Scientist: The target is the Gp37 protein from Pseudomonadota: MTQPKTQTEQLLEAMRDRLQEAFGKMVMVELFPENPSGYRLNHTQGAILLAYGKSTFGGSEAGDSMFQARNIVIRLTLVFRQLNGKDGVVSYLDHIRGCLTGWFAPHCDQACRPVSEMFIGHQSGVWQYAQDFAVRATQLQIMGPESGPLLTQVRFEEDQ

The starting design is an 85-residue minibinder: MEKYEKEAIELVKKILESEPEKQFELLNEYVEKHKGNLEAFKVLKEVFEKKLEENPDKPEDPNTIFLFINMGVYELEEEEKEENQ

Predicted complex (target, then binder):
């Protein structure tokens, strides 16, 4: 029996898989390393490393307490051996943007869109950029009868 | 190692107090000042790593910057091995 994956886990894996499908083996696509101090680039062209960045909640005043908008930012760290040309990070910023813009990730009610692109640095022939994408998901809140702390308090510090 | 320690400590403090765009600018100033200097990068890595361990709940994600520093040290170490063969 398999454990259900969380929504955030499903999002990260779907984005990774979409990028890997688009680029094949031309670049590495993987989740950001849990131990960055041990990371080394093991690809001749480069890697795209995905990390959950942040979420903000409740930006929509939809009027239904069972639903809450969740705006999610995913950060891609691009680590490439070239700056320019068809195999360079500058070209891949465009390719990634084209691949993800307009894509509907699992559990999302808005298409993925670019947020920002920033140069991180260059050292020893390795170029790094940060590229942020946003999606919007609906966070469902499940409420029981008469026990909904969200329905009843200003002093909501629940004891669990 | 002690030669760069004060400079590295001041840099890491400024980075962690700054907005992301400024963080990368500060990082790049150090990178250009010490380009190709393995010892300077090793000191920066050690200082940054210690600071991250002291503040595990930082709301900004400094891991992208640390990944850059770590890879810089690794690549410079590999360059030294090739020069010494």
């Amino acid at each position: 029996m398999t454990q259900p994956k969380t929504q955030t886990e499903q999002l990260l894996e779907a984005m990774r898989d979409r990028l890997q499908e688009a680029f094949g083996k031309m670049v590495m696509v993987e989740l950001f390393p849990e131990n960055p101090s041990g990371y080394r680039l093991n690809h001749t062209q480069g890697a795209i490393l995905l990390a959950y960045g942040k979420s903000t909640f409740g930006g929509s005043e939809a009027g239904d307490s069972m639903f809450q908008a969740r705006n999610i930012v995913i950060r891609l760290t691009l680590v490439f051996r070239q700056l320019n040309g068809k195999d360079g990070v500058v070209s891949y910023l465009d390719h990634i943007r084209g691949c993800l813009t307009g894509w509907f990730a699992p559990h999302c009610d808005q298409a993925c869109r670019p947020v920002s692109e920033m140069f991180i640095g260059h050292q020893s022939g390795v170029w790094q950029y940060a590229q942020d994408f946003a999606v919007r998901a609906t966070q469902l809140q499940i409420m029981g009868p008469e026990s909904g702390p969200l329905l009843t308090q200003v002093r909501f510090e629940e004891d669990q | 190692m002690e030669k760069y320690e004060k400079e590295a400590i001041e840099l890491v403090k400024k980075i962690l107090e700054s907005e992301p765009e400024k963080q990368f600018e500060l990082l790049n100033e150090y990178v250009e000042k010490h380009k190709g200097n393995l010892e300077a990068f090793k000191v920066l890595k050690e200082v940054f790593e210690k600071k991250l361990e002291e503040n595990p709940d930082k709301p900004e994600d400094p891991n992208t910057i640390f990944l850059f520093i770590n890879m810089g040290v690794y690549e410079l170490e590999e360059e030294e091995k090739e020069e010494n063969q």

Where do they meet?

Colleague: The binder's helix 4 lies across target strands and a neighbouring stretch from F32 to R40, while helix 2 sits beside target M118 and I120. Every structure and outcome here comes from computation rather than experiment. Each round is compared with the template, the best design so far.

Scientist: Does binding get worse or better with F24->G?

Colleague: Most likely neither. The ring on helix 2 rests against target M118 and I120, whereas glycine hardly reaches that strand. Binder E21 and F68 also lose some packing, but binder T64 gains a backbone hydrogen bond to target Q128, which may compensate. The template stays.

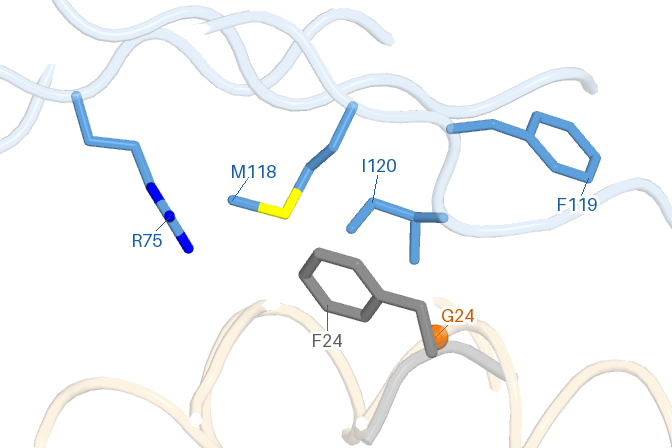
F24->G near target R75, M118 and I120, with the old side chain gray, the new one orange and target residues blue. Dashes in these pictures mark polar contacts in a single prediction; the description keeps to bonds found in a majority of the models.

Scientist: If P20->S and T64->I go in together, is the complex more or less stable?

Colleague: About equally stable, as modelled, so neither is kept. Binder position 20, on helix 2, only grazes the target either way. On helix 4, isoleucine gives up threonine's hydrogen bond to target T77 but adds packing against target F32 and R75, possibly an even trade.

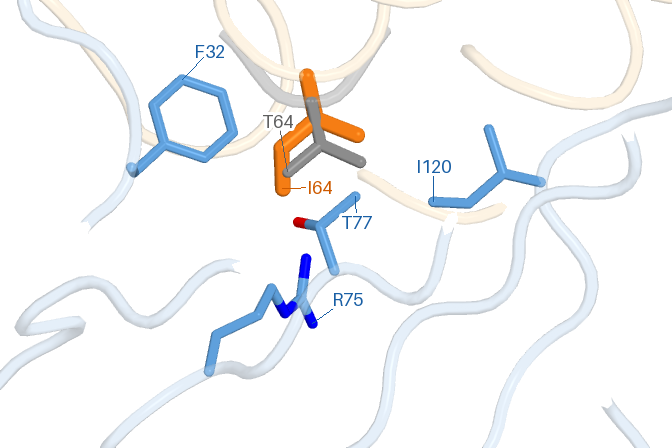
T64->I beside target F32, R75, T77 and I120.

Scientist: With L67->F, does the binder become less sticky?

Colleague: Yes, far less sticky in the prediction. This helix 4 leucine nestles among target F32, P36 and Y39. With phenylalanine, the binder cannot be placed reliably. Both side chains are hydrophobic, so the larger, rigid ring may simply fit badly.

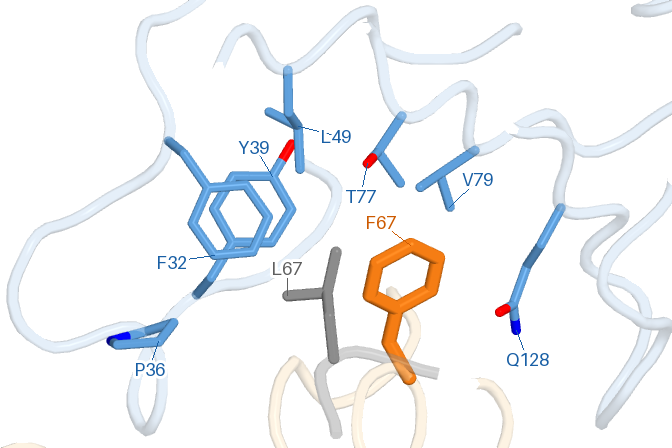
L67->F among target F32, P36, Y39 and T77.

Scientist: Any binding benefit from L27->K?

Colleague: No predicted benefit, no harm. Leucine on helix 2 just brushes target I120, while lysine hydrogen-bonds to its backbone. Binder N28 loses its own bond to that backbone, though, and other contacts come and go, so the changes may cancel. The template keeps leucine.

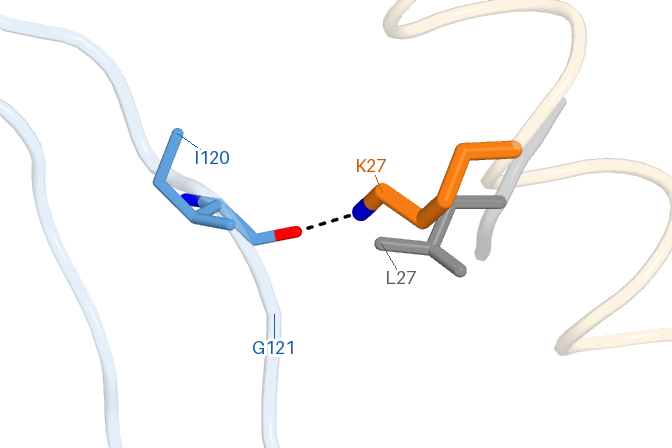
L27->K next to target I120 and G121.

Scientist: Can L67->A be regarded as beneficial for engaging the target?

Colleague: No, it is predicted to be highly detrimental, and no dependable bound arrangement emerges. Alanine's methyl group is probably too short to fill the space leucine occupies between target F32 and Y39.

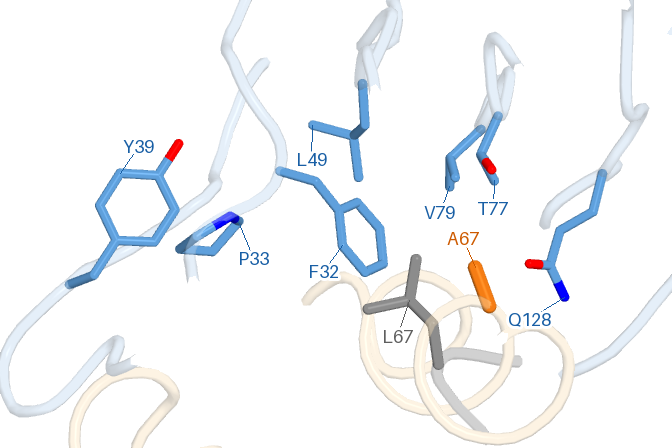
L67->A with target F32, Y39, L49 and T77.

Scientist: If we swap in N28->K and F68->N, does the binder hold on any differently?

Colleague: Yes, its predicted hold is far weaker, and its placement becomes uncertain. In the template, N28 on helix 2 bonds to the backbone of target I120, and F68 on helix 4 lies over target I120 through Q123, plus Q128. Losing that broad aromatic cover could be costly, but this round cannot separate the mutations.

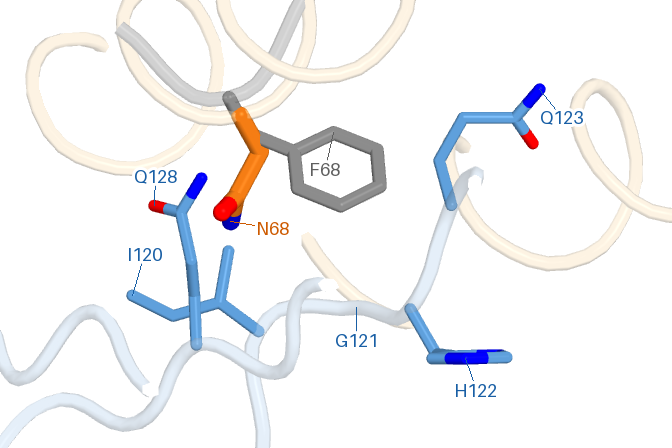
F68->N laid onto the earlier design's pose, by target I120 through Q123 and Q128.

Scientist: Is binding worse or better with F24->Y?

Colleague: Far better, the prediction says. Tyrosine preserves the ring's contact with target M118 and I120 and adds a hydrogen bond to target R75. Binder T64 also gains the backbone bond to target Q128. Since glycine brings that bond too without helping, the hydroxyl reaching R75 is the likelier explanation. This becomes the template.

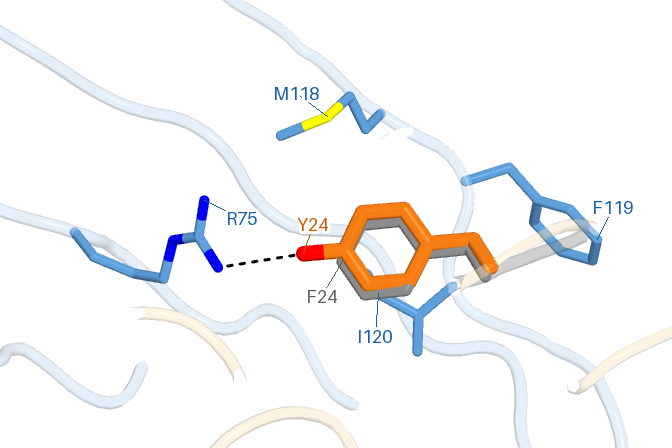
F24->Y beside target R75, M118 and I120.

Scientist: Would G36->R make the complex more or less stable?

Colleague: Less stable, as computed. This binder loop position only skims target Q123 with either residue. Binder T64 loses its backbone bond to target Q128, but the local contacts don't explain the drop.

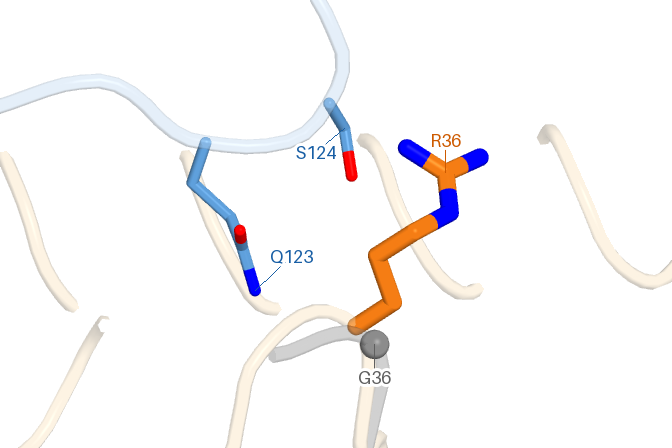
G36->R near target Q123 and S124.

Scientist: Does L67->A make this new template less sticky?

Colleague: Yes, it is expected to be far less sticky, again with no trustworthy placement. Binder Y24 apparently cannot make up for removing leucine's hydrophobic contact with target F32 and Y39.

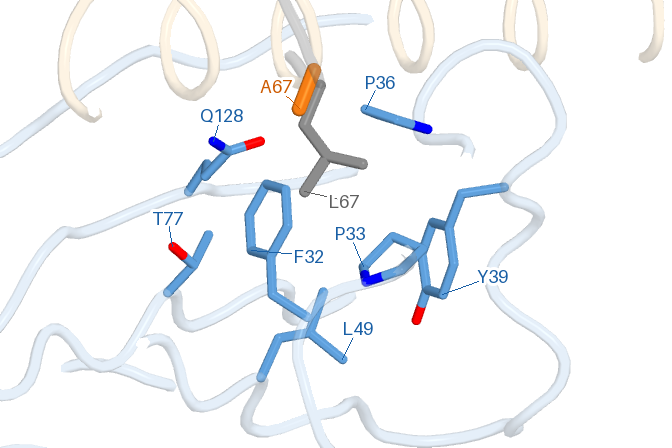
L67->A laid onto the earlier design's pose, among target F32, P36 and Y39.

Scientist: Is there any benefit from F68->Y?

Colleague: None. It's a large predicted liability. Tyrosine retains most of the ring's contacts and adds hydrogen bonds with target Q123 and the backbone of H122. However, binder Y24 and T64 lose their bonds to target R75, and T64 its bond to target Q128. Accommodating the hydroxyl may shift the binder enough to disrupt them.

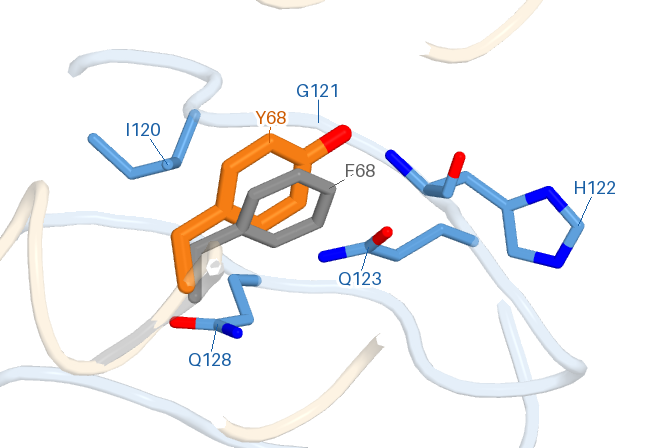
F68->Y against target I120 through Q123 and Q128.

Scientist: Can E60->K with E75->Q be considered beneficial?

Colleague: No, the pair is modelled as strongly detrimental. Both sit on helix 4, where position 60 makes no lasting target contact before or after. Glutamine at 75 still touches target S124 and V126 but, being neutral, loses glutamate's salt bridge to target R81. Binder T64's bond to target Q128 goes too. The lost charge pairing is a plausible cause, though neither mutation is isolated.

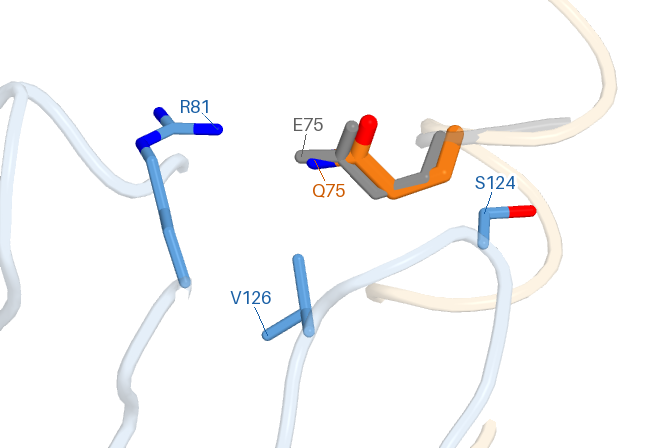
E75->Q with target R81, S124 and V126.

Scientist: If we swap in E60->L, does the hold change?

Colleague: Yes, the binder is predicted to hold on better. Where glutamate has no settled partner, leucine lies against target G53 and R75. Glycine leaves its strand exposed and arginine has a hydrocarbon stem, so both can suit a nonpolar neighbour. That seems to outweigh binder N63 losing contact with target F32. L60 joins Y24 in the template.

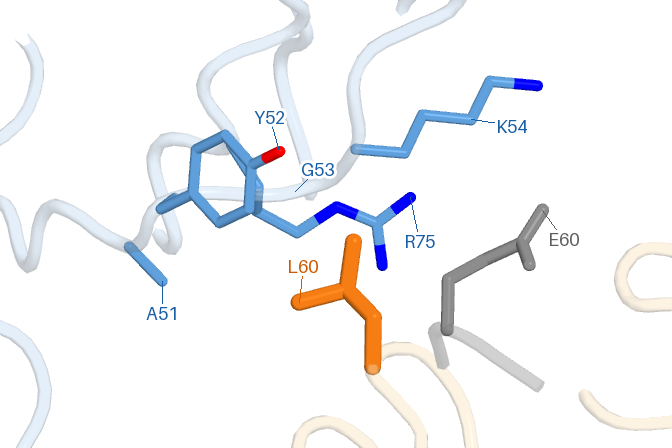
E60->L near target Y52, G53, K54 and R75.

Scientist: Does Y74->D make binding worse or better?

Colleague: Worse, by prediction. The helix 4 tyrosine leans against target R40, while aspartate scarcely reaches it or target Y39. Binder N70 gains a bond to the backbone of target S37, but binder T64 loses its bond to target Q128. An opposite charge might seem attractive beside arginine, yet aspartate is probably too short to replace the ring.

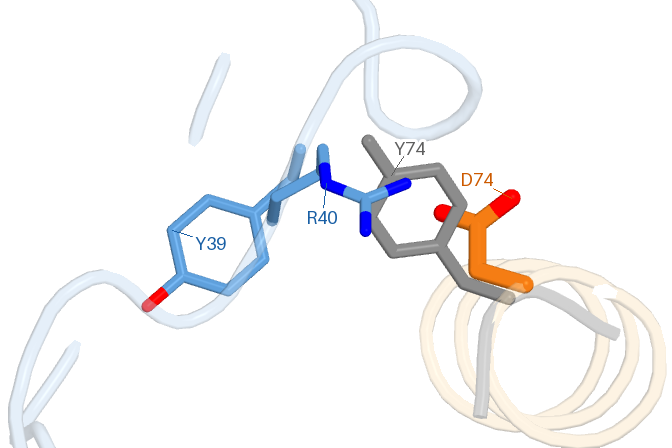
Y74->D beside target Y39 and R40.

Scientist: With N70->I, is the complex more or less stable?

Colleague: Much less stable, as predicted, with no convincing bound position. This helix 4 asparagine hydrogen-bonds to the backbone of target P36 and Y39 and touches S37. Isoleucine's side chain cannot make those bonds, which likely matters.

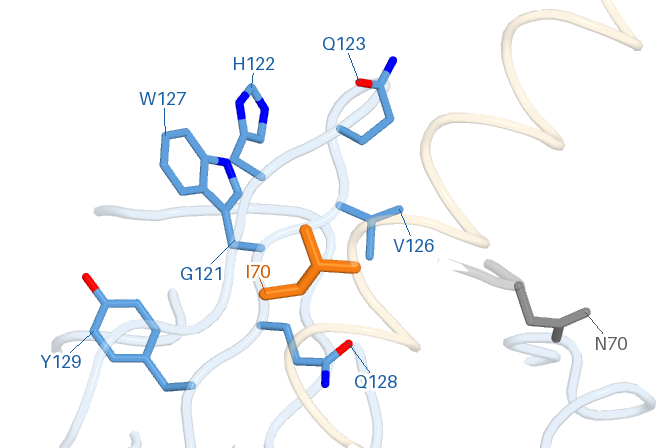
N70->I laid onto the earlier design's pose, with target G121 through Q123 and V126 through Y129.

Scientist: And does N70->M leave the binder less sticky?

Colleague: Yes, far less, as modelled. Methionine touches target P36 and S37 but makes none of the backbone bonds, and binder T64 and F66 lose contacts too. Branched and flexible nonpolar replacements both fare badly, suggesting that the polar amide is what counts.

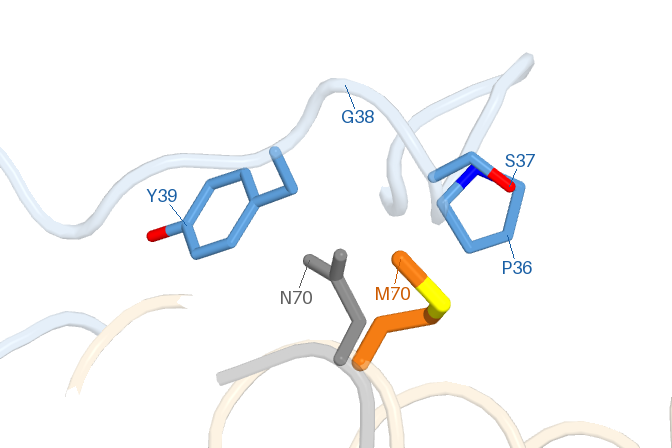
N70->M alongside target P36 through Y39.

Scientist: Any binding benefit from F68->T?

Colleague: None. It's a major predicted liability, leaving the binder's position unresolved. Small, polar threonine probably cannot span the target surface from I120 to Q123 and Q128 as phenylalanine does.

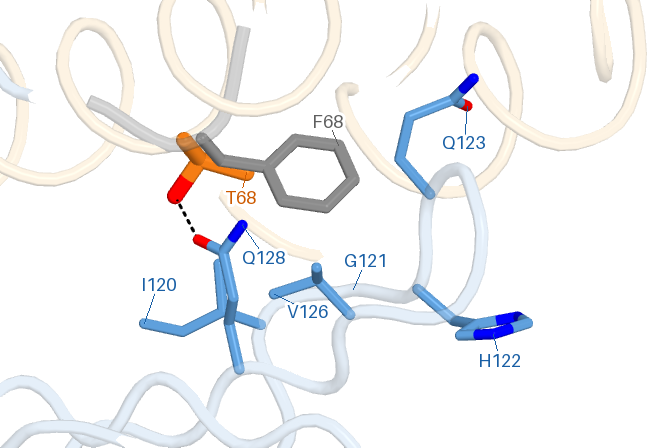
F68->T by target I120 through Q123, V126 and Q128.

Scientist: Can F68->L be regarded as beneficial?

Colleague: No, it is computed to be severely detrimental, also without a reliable placement. Leucine preserves hydrophobicity, so those target strands seem to need phenylalanine's flat shape and particular size.

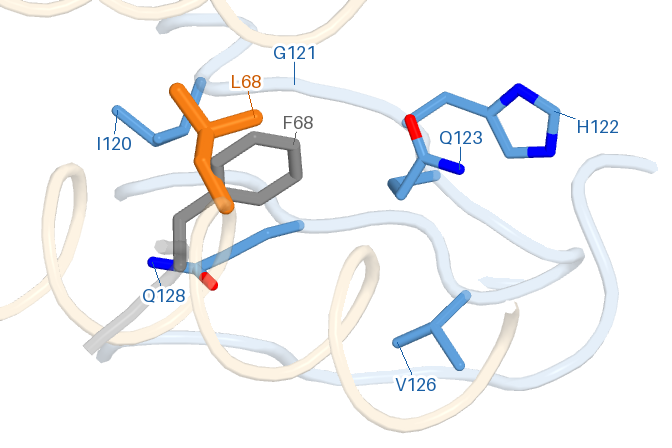
F68->L laid onto the earlier design's pose, near target I120 through Q123 and Q128.

Scientist: If we swap in V31->H and G72->T, does the binder hold on differently?

Colleague: Yes, its predicted hold improves, and both are kept. V31 on helix 2 and G72 on helix 4 hardly reach target Q123, whereas histidine hydrogen-bonds to it and threonine rests against it. Elsewhere, gains include a bond from binder N70 to target R40, while binder N28, F41 and L67 lose contacts and binder K45 approaches the like-charged R40. Closer engagement of Q123 may explain the improvement, but neither mutation can take sole credit.

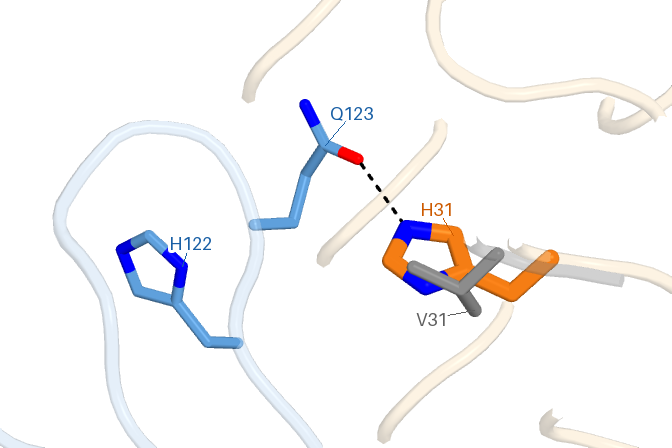
V31->H beside target H122 and Q123.

Scientist: Which design is best overall?

Colleague: The one carrying F24->Y, V31->H, E60->L and G72->T, predicted to bind far better than the start: MEKYEKEAIELVKKILESEPEKQYELLNEYHEKHKGNLEAFKVLKEVFEKKLEENPDKPLDPNTIFLFINMTVYELEEEEKEENQ

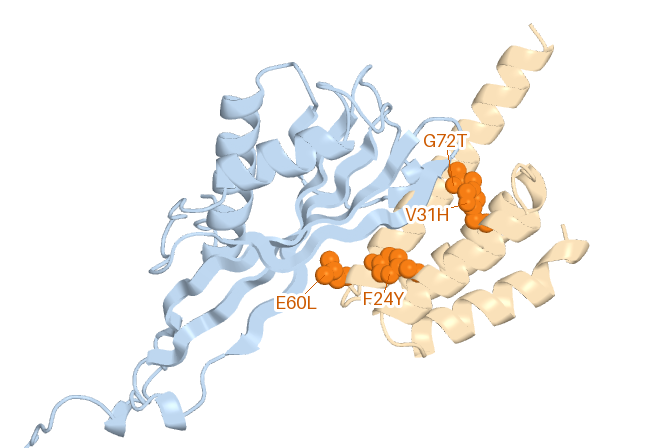
The whole final complex, target pale blue and binder pale orange, with side chains that differ from the start as orange spheres.

Scientist: So what does this target want from a binder?

Colleague: The predictions favor a closely fitted helix 4: leucine at 67 between target F32 and Y39, phenylalanine at 68 across target I120 through Q123, and asparagine at 70 bonding to the target backbone. Around that core, they favor tyrosine at 24 and leucine at 60 engaging target R75, and a ring at 74 against target R40. On evidence from paired mutations, they also favor histidine at 31 with threonine at 72 around target Q123, and perhaps an acid at 75.

They argue against resizing binder residues 67 or 68, making 70 nonpolar, or placing aspartate at 74 or arginine at 36. An added hydrogen bond appears to help only where the surrounding fit allows it: the same hydroxyl is strongly favored at binder position 24 and strongly disfavored at 68.